# Designing a minibinder against a putative pterin-4-alpha-carbinolamine dehydratase

The target is a putative pterin-4-alpha-carbinolamine dehydratase.

Target sequence: MLCSCMGLAKLSDEQIQTALQDLEGWSVVDGKLHKEFQFSDFNEAFGFMARASMHIEKMNHHPEWFNVYNKLVVDLMTHDASGITENDTNLAKILNSL

Starting binder sequence: SDEEFNLDAEDFLKALNSFIDQQPGGSEKLLKAFKEVAEEFAEELEKQGGLKDEESFEKFADRLVKRFEEVYEENKDDLQ

Co-folded model of the target and the binder:
């Protein structure tokens, strides 16, 4: 019977590397999950961010991101855990599926 | 409470307006049309008290994205 309080734990380096195998385009940069998304045009980038914003607000787990034209740079980490957690890898997986 | 899908209309609108305002390539007319879409969907969220389950969430997202695509296509000549 493991404690129900084990929700959001900081992932070990080995756990992160394992998760990265299923996270196409993501890497660890400066202690955060990092990916640069490239879109064919403004409209595709905009639509992606609109849908992503719904997931982000629902999760209440906000990335650091910025957009320039058809490029979106995303960094993920969990401040309360001082590192990368399952919330970060789950959001990365969602963003890859949109 | 109904907040388990916690997509608050005010937070939603703020998020959309934030990145709409940051689009360097958008014309004033196009960006205004985008904001009108964002306001329409935020009003829908407020009227129904948010989204109640995953199916409603996915359908709402599909409609939102499609509406933005339609507005873009109607106004893309203004981007030249």
């Amino acid at each position: 019977m493991l404690c129900s309080c084990m929700g959001l734990a900081k992932l070990s380096d080995e756990q992160i590397q394992t998760a990265l195998q299923d996270l196409e385009g993501w890497s660890v940069v400066d202690g955060k999950l990092h990916k640069e998304f490239q879109f064919s045009d403004f409209n595709e980038a905009f639509g992606f961010m609109a849908r992503a914003s719904m997931h982000i607000e629902k999760m209440n787990h906000h990335p650091e991101w910025f957009n320039v034209y058809n490029k979106l740079v995303v960094d993920l980490m969990t401040h309360d855990a001082s590192g990368i957690t399952e919330n970060d890898t789950n959001l990365a997986k969602i963003l890859n599926s949109l | 409470s109904d907040e388990e899908f916690n997509l608050d209309a005010e937070d939603f609108l703020k998020a959309l307006n934030s990145f709409i305002d940051q689009q360097p390539g958008g014309s004033e007319k196009l960006l205004k049309a985008f904001k009108e879409v964002a306001e329409e969907f935020a009003e829908e969220l407020e009227k129904q008290g948010g989204l109640k389950d995953e199916e409603s969430f996915e359908k709402f997202a599909d409609r939102l994205v499609k509406r933005f695509e339609e507005v873009y296509e109607e106004n893309k000549d203004d981007l030249q």

Every structure here is computed, and every binding outcome is inferred from those models rather than measured.

## 1. A61S

The starting design is the first baseline. Its A61, in helix 3, rests against the target's R51 and M54. For the swap A61S, the predicted binding is greatly weakened, and the mutant has no reliable bound pose. In these surroundings, a hydroxyl may sit poorly against methionine and the hydrocarbon stem of arginine.

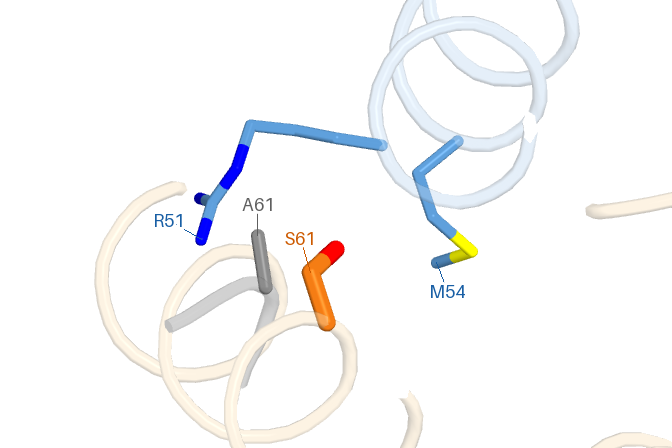
A61S beside the target's R51 and M54, with the old side chain gray, the new one orange and target residues blue. In every panel, a dashed line is a polar contact in that particular model; the description keeps to bonds found in a majority of the models.

## 2. F57Y and E58R

In binder helix 3, F57 packs against the target's M54, H55 and K58, while E58 forms a salt bridge with target R51. Put simply, F57Y and E58R are predicted to make the binder stick far less tightly. No convincing complex emerges. Arginine would replace attraction to R51 with repulsion, although the tyrosine hydroxyl could also be responsible.

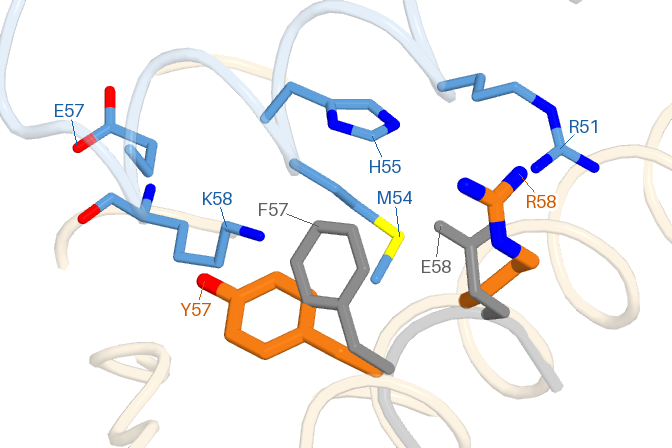
F57Y and E58R laid onto the earlier pose, near the target's R51, M54, H55 and K58.

## 3. F19I, F57E and V65A

The binder's F19, in helix 1, covers the target's F46, M49 and A50. Binder F57 lies over target M54, H55 and K58, and binder V65 meets target G47 and R51. With F19I, F57E and V65A, predicted binding weakens sharply. The binder's placement becomes uncertain, plausibly because nonpolar surface is removed at several points along the interface.

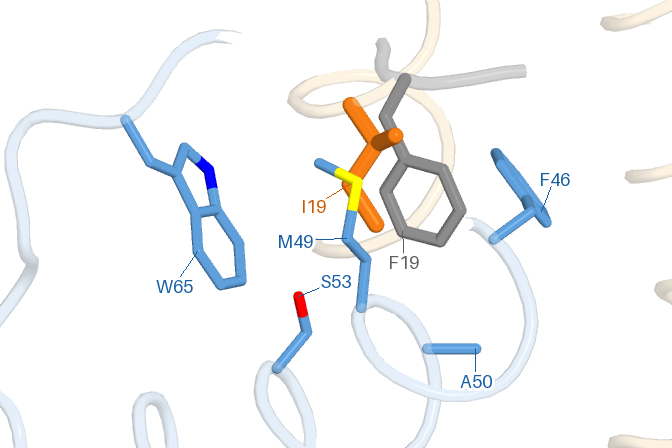
F19I near the target's F46, M49 and A50.

## 4. F60L and E69D

In binder helix 3, F60 contacts the target's M54 and E69 contacts its N43. Once F60L and E69D are introduced, the modelled interaction weakens greatly, and no dependable pose remains. Both swaps keep the general chemistry but shorten the side chain, so lost reach is a possible cause.

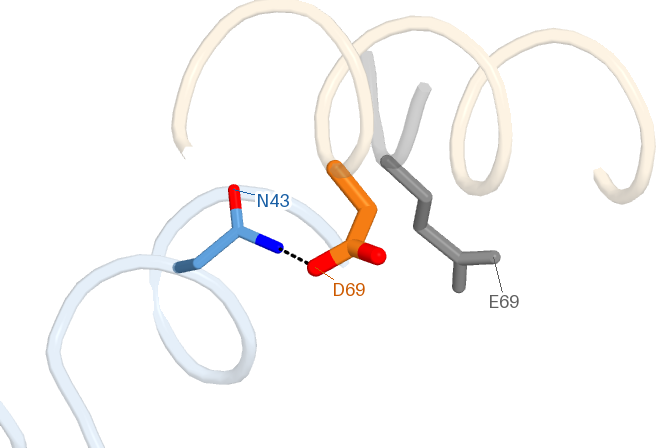
E69D beside the target's N43.

## 5. F19V, D62L and E69K

Binder F19 lies on the target's F46, M49 and A50, binder D62 pairs with target R51, and binder E69 touches target N43. Should F19V, D62L and E69K be made, recognition is expected to continue about as before, so the baseline stays.

V19 keeps target F46 and M49 but loses A50. L62 only grazes target R51, which also loses the binder's A61 and V65. In exchange, K69 retains target N43 and adds a salt bridge to E44, and binder A15 reaches target E57. Gains and losses may roughly cancel.

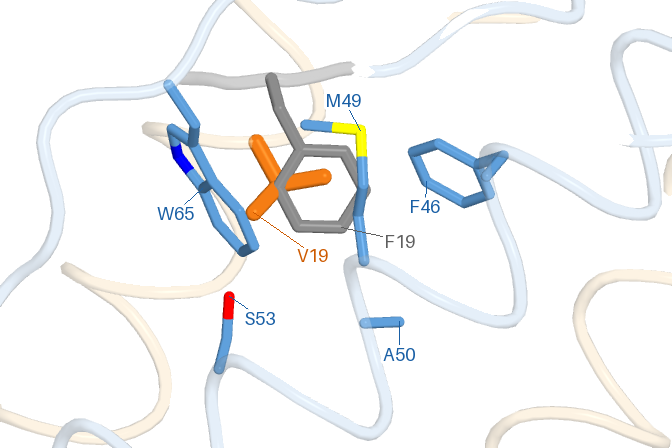
F19V near the target's F46, M49 and A50.

## 6. K14R

K14, in binder helix 1, makes no lasting contact with the target. Evaluating K14R suggests better predicted binding, and this mutant becomes the baseline.

R14 makes no lasting contact either. Its neighbour A15 now packs against target E57, but mutant 5 gains that contact with no net benefit, so the contacts do not explain the improvement.

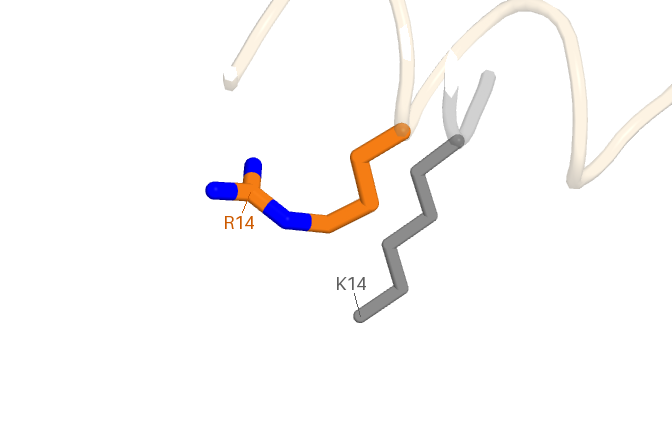
K14R, with no target residue close enough to be drawn.

## 7. F5Y, F57R and L64D

F5, in the binder's opening loop, leans on target K58. In helix 3, F57 covers target M54, H55 and K58, and L64 contacts target A50 and M54. For F5Y, F57R and L64D together, the computed binding is much weaker, with no trustworthy pose. The likely difficulty is placing charged groups around M54, with the arginine also close to the positive K58.

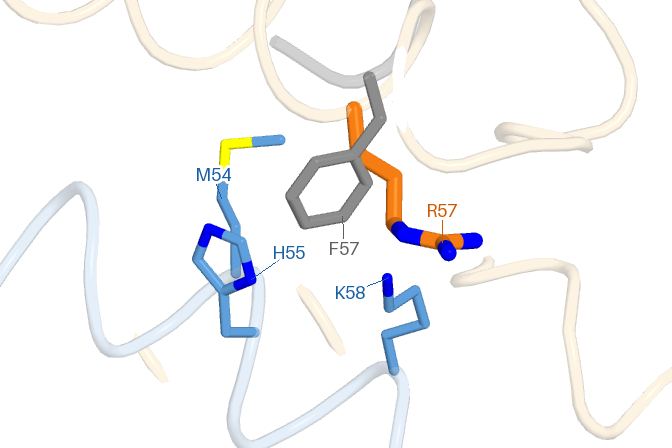
F57R laid onto the earlier pose, near the target's M54, H55 and K58.

## 8. F5Y, A61V and D62Y

Binder F5 touches target K58, binder A61 sits against target R51 and M54, and binder D62 forms a salt bridge with R51. In short, F5Y, A61V and D62Y are predicted to loosen the binder's hold greatly. The complex cannot be placed with confidence. Since mutant 5 tolerates losing the D62 bridge, crowding by the larger side chains seems a likelier cause.

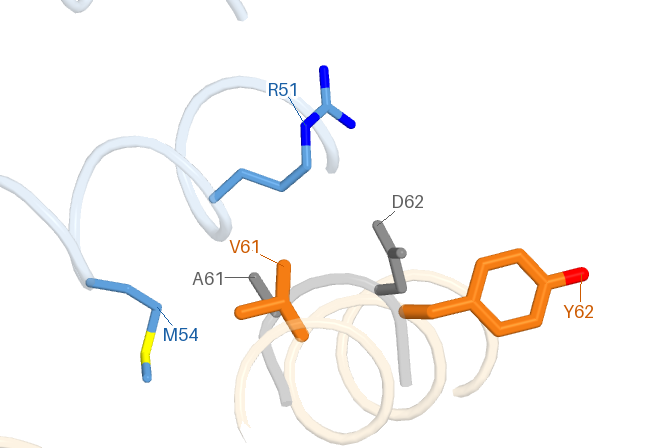
A61V and D62Y beside the target's R51 and M54.

## 9. G25Q and A61S

G25, in the loop after binder helix 1, has no persistent target contact, while A61 rests on target R51 and M54. With G25Q and A61S, predicted binding falls steeply.

Q25 reaches the target's F42, but S61 scarcely meets R51 and M54. Given mutant 1, the loosened packing at position 61 is the stronger suspect.

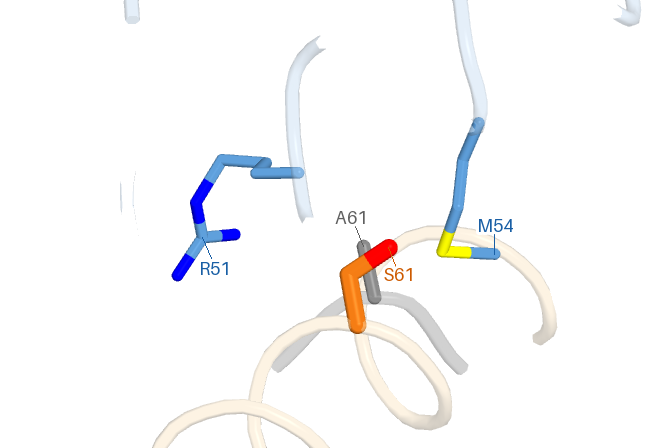
A61S beside the target's R51 and M54.

## 10. F68Y

F68, in binder helix 3, packs against the target's F46 and A50. Once F68Y is introduced, the predicted interaction becomes far weaker.

Y68 keeps the same partners, but binder A15 loses target E57 and binder F19 loses target A50. In this baseline, accommodating the hydroxyl may nudge helix 1 away from the target.

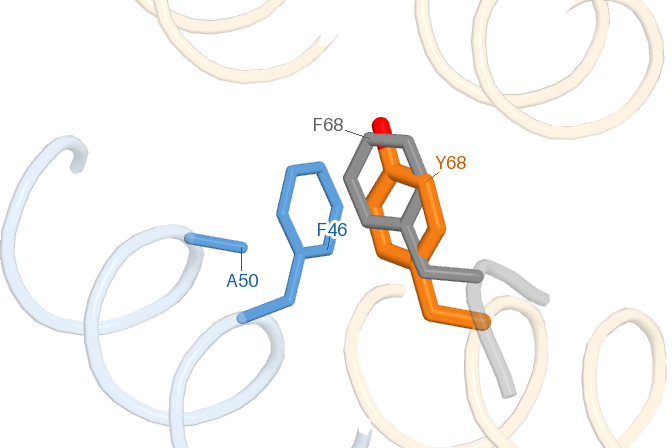
F68Y beside the target's F46 and A50.

## 11. A61S

Binder A61 still contacts the target's R51 and M54 in the baseline carrying K14R. Should A61S be made here, recognition is expected to deteriorate severely. As in mutant 1, no reliable pose is found, so R14 alone does not appear to make the serine tolerable.

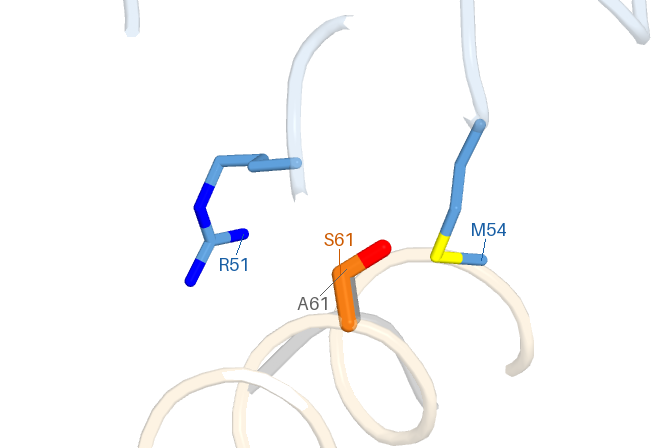
A61S laid onto the earlier pose, beside the target's R51 and M54.

## 12. D11E

D11, in binder helix 1, lies near the target's E57, which is also negative. Assessing D11E suggests poorer predicted binding. E11 only brushes E57 and gains no new partner. Here the longer side chain seems to keep an unfavorable charge without earning anything in return.

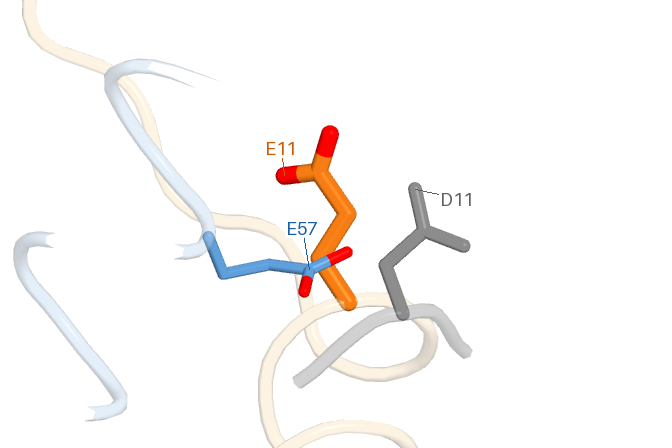
D11E near the target's E57.

## 13. F5D, L7M and F68W

In the binder's opening loop, F5 touches target K58 and L7 touches target E57, while F68 in helix 3 meets target F46 and A50. For F5D, L7M and F68W, the predicted binding is greatly reduced and the pose is unresolved. Tryptophan may be too bulky for its site, though the loop swaps could matter as much.

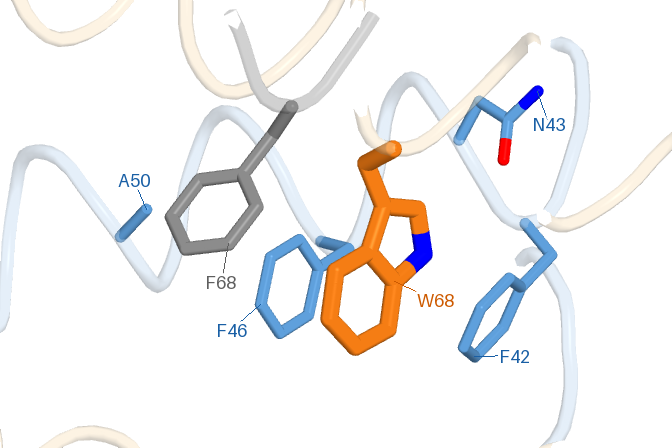
F68W near the target's F42, N43, F46 and A50.

## 14. L16D and E54A

L16, in binder helix 1, only skims the target's A50 and S53. Binder E54, in helix 3, forms a salt bridge with target K58. Put simply, L16D and E54A are predicted to make the binder stick much less tightly. No credible pose survives. Burying a carboxylate near A50 could be costly, as could removing the bridge.

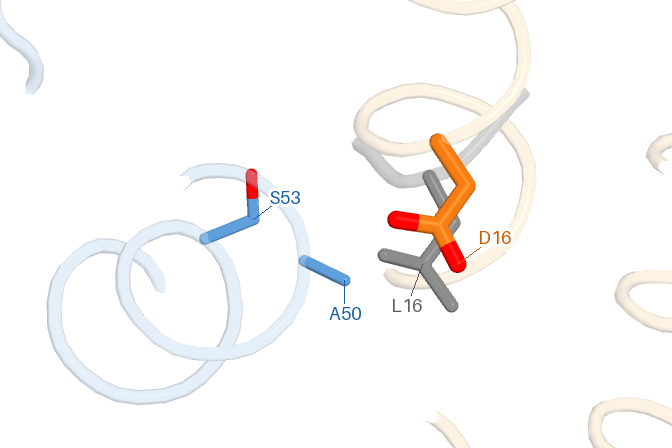
L16D near the target's A50 and S53.

## 15. L16Q and G25Q

Binder L16 makes only glancing contact with target A50 and S53, and binder G25 has no steady partner. With L16Q and G25Q, predicted binding improves, and both swaps enter the baseline.

Q16 hydrogen-bonds to the backbone of target A50, Q25 packs against target F42 and Y69, and binder F19 gains target S53. Unlike aspartate, glutamine can donate a hydrogen bond and carries no charge to bury, which may suit position 16. Neither swap is tested alone, so the gain belongs to the pair.

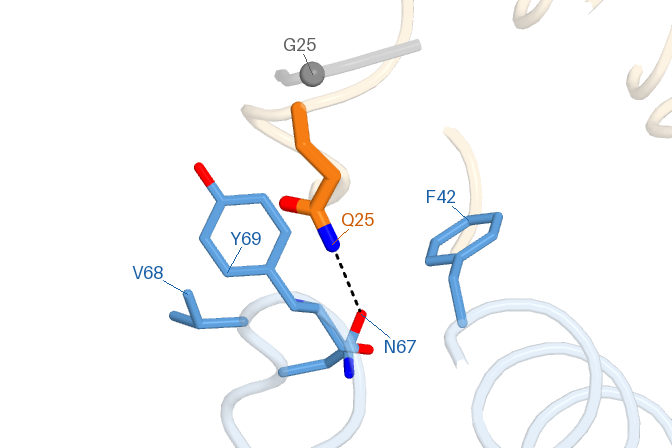
G25Q near the target's F42, N67, V68 and Y69.

## 16. D11E, A61S and F68Y

Binder D11 sits near the like-charged target E57, binder A61 contacts target R51 and M54, and binder F68 contacts target F46 and A50. Once D11E, A61S and F68Y are introduced, the predicted interaction strengthens, and all three are carried forward.

E11 now packs against target E57 and forms a salt bridge with K58. That lysine also gains a backbone hydrogen bond from binder N6 and packing from L7, while binder R14 reaches target E57. S61 hardly touches R51 and M54, and Y68 keeps its partners. Binder Q25 loses target Y69, binder F57 loses target K58, and binder E58 loses its bridge to R51.

Each swap is harmful alone in an earlier baseline. Together, and alongside Q16 and Q25, they may allow a slightly different seating that favors the contacts around target E57 and K58.

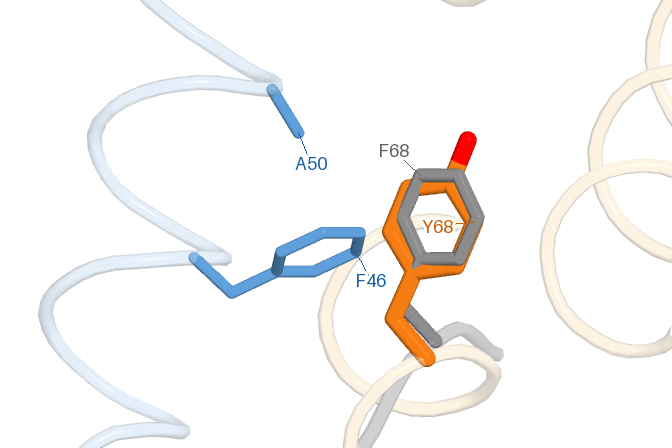
F68Y beside the target's F46 and A50.

## 17. V65L

V65, in binder helix 3, fits against the target's G47 and R51. Should V65L be made, recognition is expected to deteriorate.

L65 keeps those partners, and binder Q25 regains target Y69. However, binder F60 loses target M54, D62 loses its bridge to R51, and E73 loses a hydrogen bond to N43. The longer leucine probably props helix 3 away from the surface.

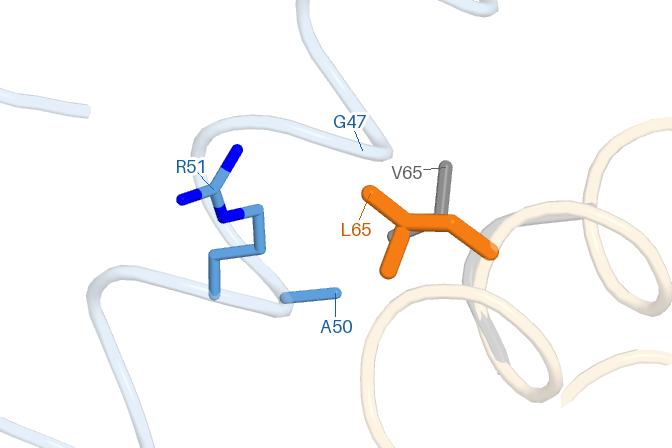
V65L beside the target's G47, A50 and R51.

## 18. L7Q and F57I

The binder's L7 now packs against target M54 and K58, and its F57 against target M54 and H55. Evaluating L7Q and F57I suggests far poorer predicted binding, with no settled pose. One swap adds polarity and the other removes an aromatic ring, so both may erode the nonpolar cover over M54.

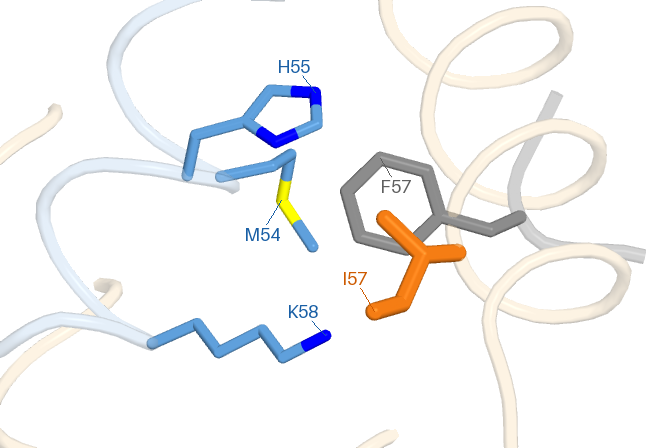
F57I near the target's M54, H55 and K58.

## 19. F60M and Y72Q

In binder helix 3, F60 contacts target M54, and Y72 lies against target F42 and N43. For F60M and Y72Q, the computed binding is much weaker.

Both new residues keep the old partners, and binder Q22 gains a hydrogen bond to target W65. Yet binder L7 and E11 lose target K58, and binder F34 loses target F42. Flexible side chains may brace the interface less well than the rings they replace.

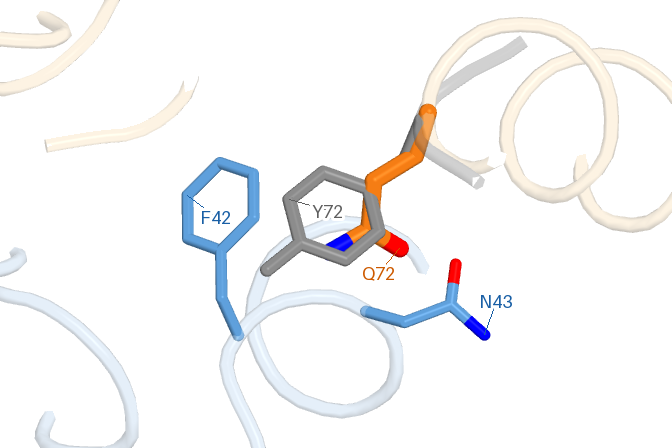
Y72Q beside the target's F42 and N43.

## The resulting design and the target's preferences

The best design is mutant 16, which carries D11E, K14R, L16Q, G25Q, A61S and F68Y. Its modelled interface is confident, and it is predicted to bind far better than the start.

Final binder sequence: SDEEFNLDAEEFLRAQNSFIDQQPQGSEKLLKAFKEVAEEFAEELEKQGGLKDEESFEKFSDRLVKRYEEVYEENKDDLQ

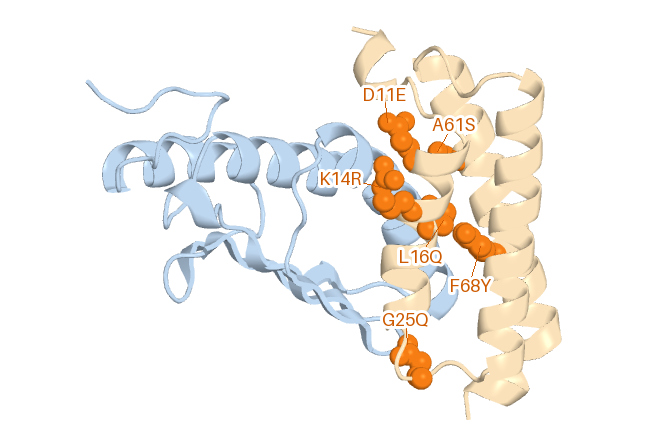
The final complex, with the target pale blue, the binder pale orange and side chains that differ from the start as orange spheres.

The predictions favor broad nonpolar coverage of the target helix bearing F42, F46, A50 and M54. The binder's L7, F12, F57 and F60 surround M54, while its F19, I20, F34, Y68 and Y72 cover the stretch from F42 to A50. Rings appear preferable at binder positions 57, 60 and 72, although these are only ever changed alongside other residues. Binder position 65, facing target G47, favors compact valine over leucine.

Around this core, the models favor polar side chains that reach a partner. In the final complex, binder E11 pairs with target K58, R14 with E57, and D62 with R51. Binder Q16 hydrogen-bonds to target S53 and the A50 backbone, Q23 and Q25 to target N67, and E73 to target N43.

The predictions disfavor combinations that put charge at binder positions 16, 57 or 64, add bulk at 61, place tryptophan at 68, or thin the packing over target M54. E11, S61 and Y68 are favored only as a set in the design carrying Q16 and Q25, so they are best kept together.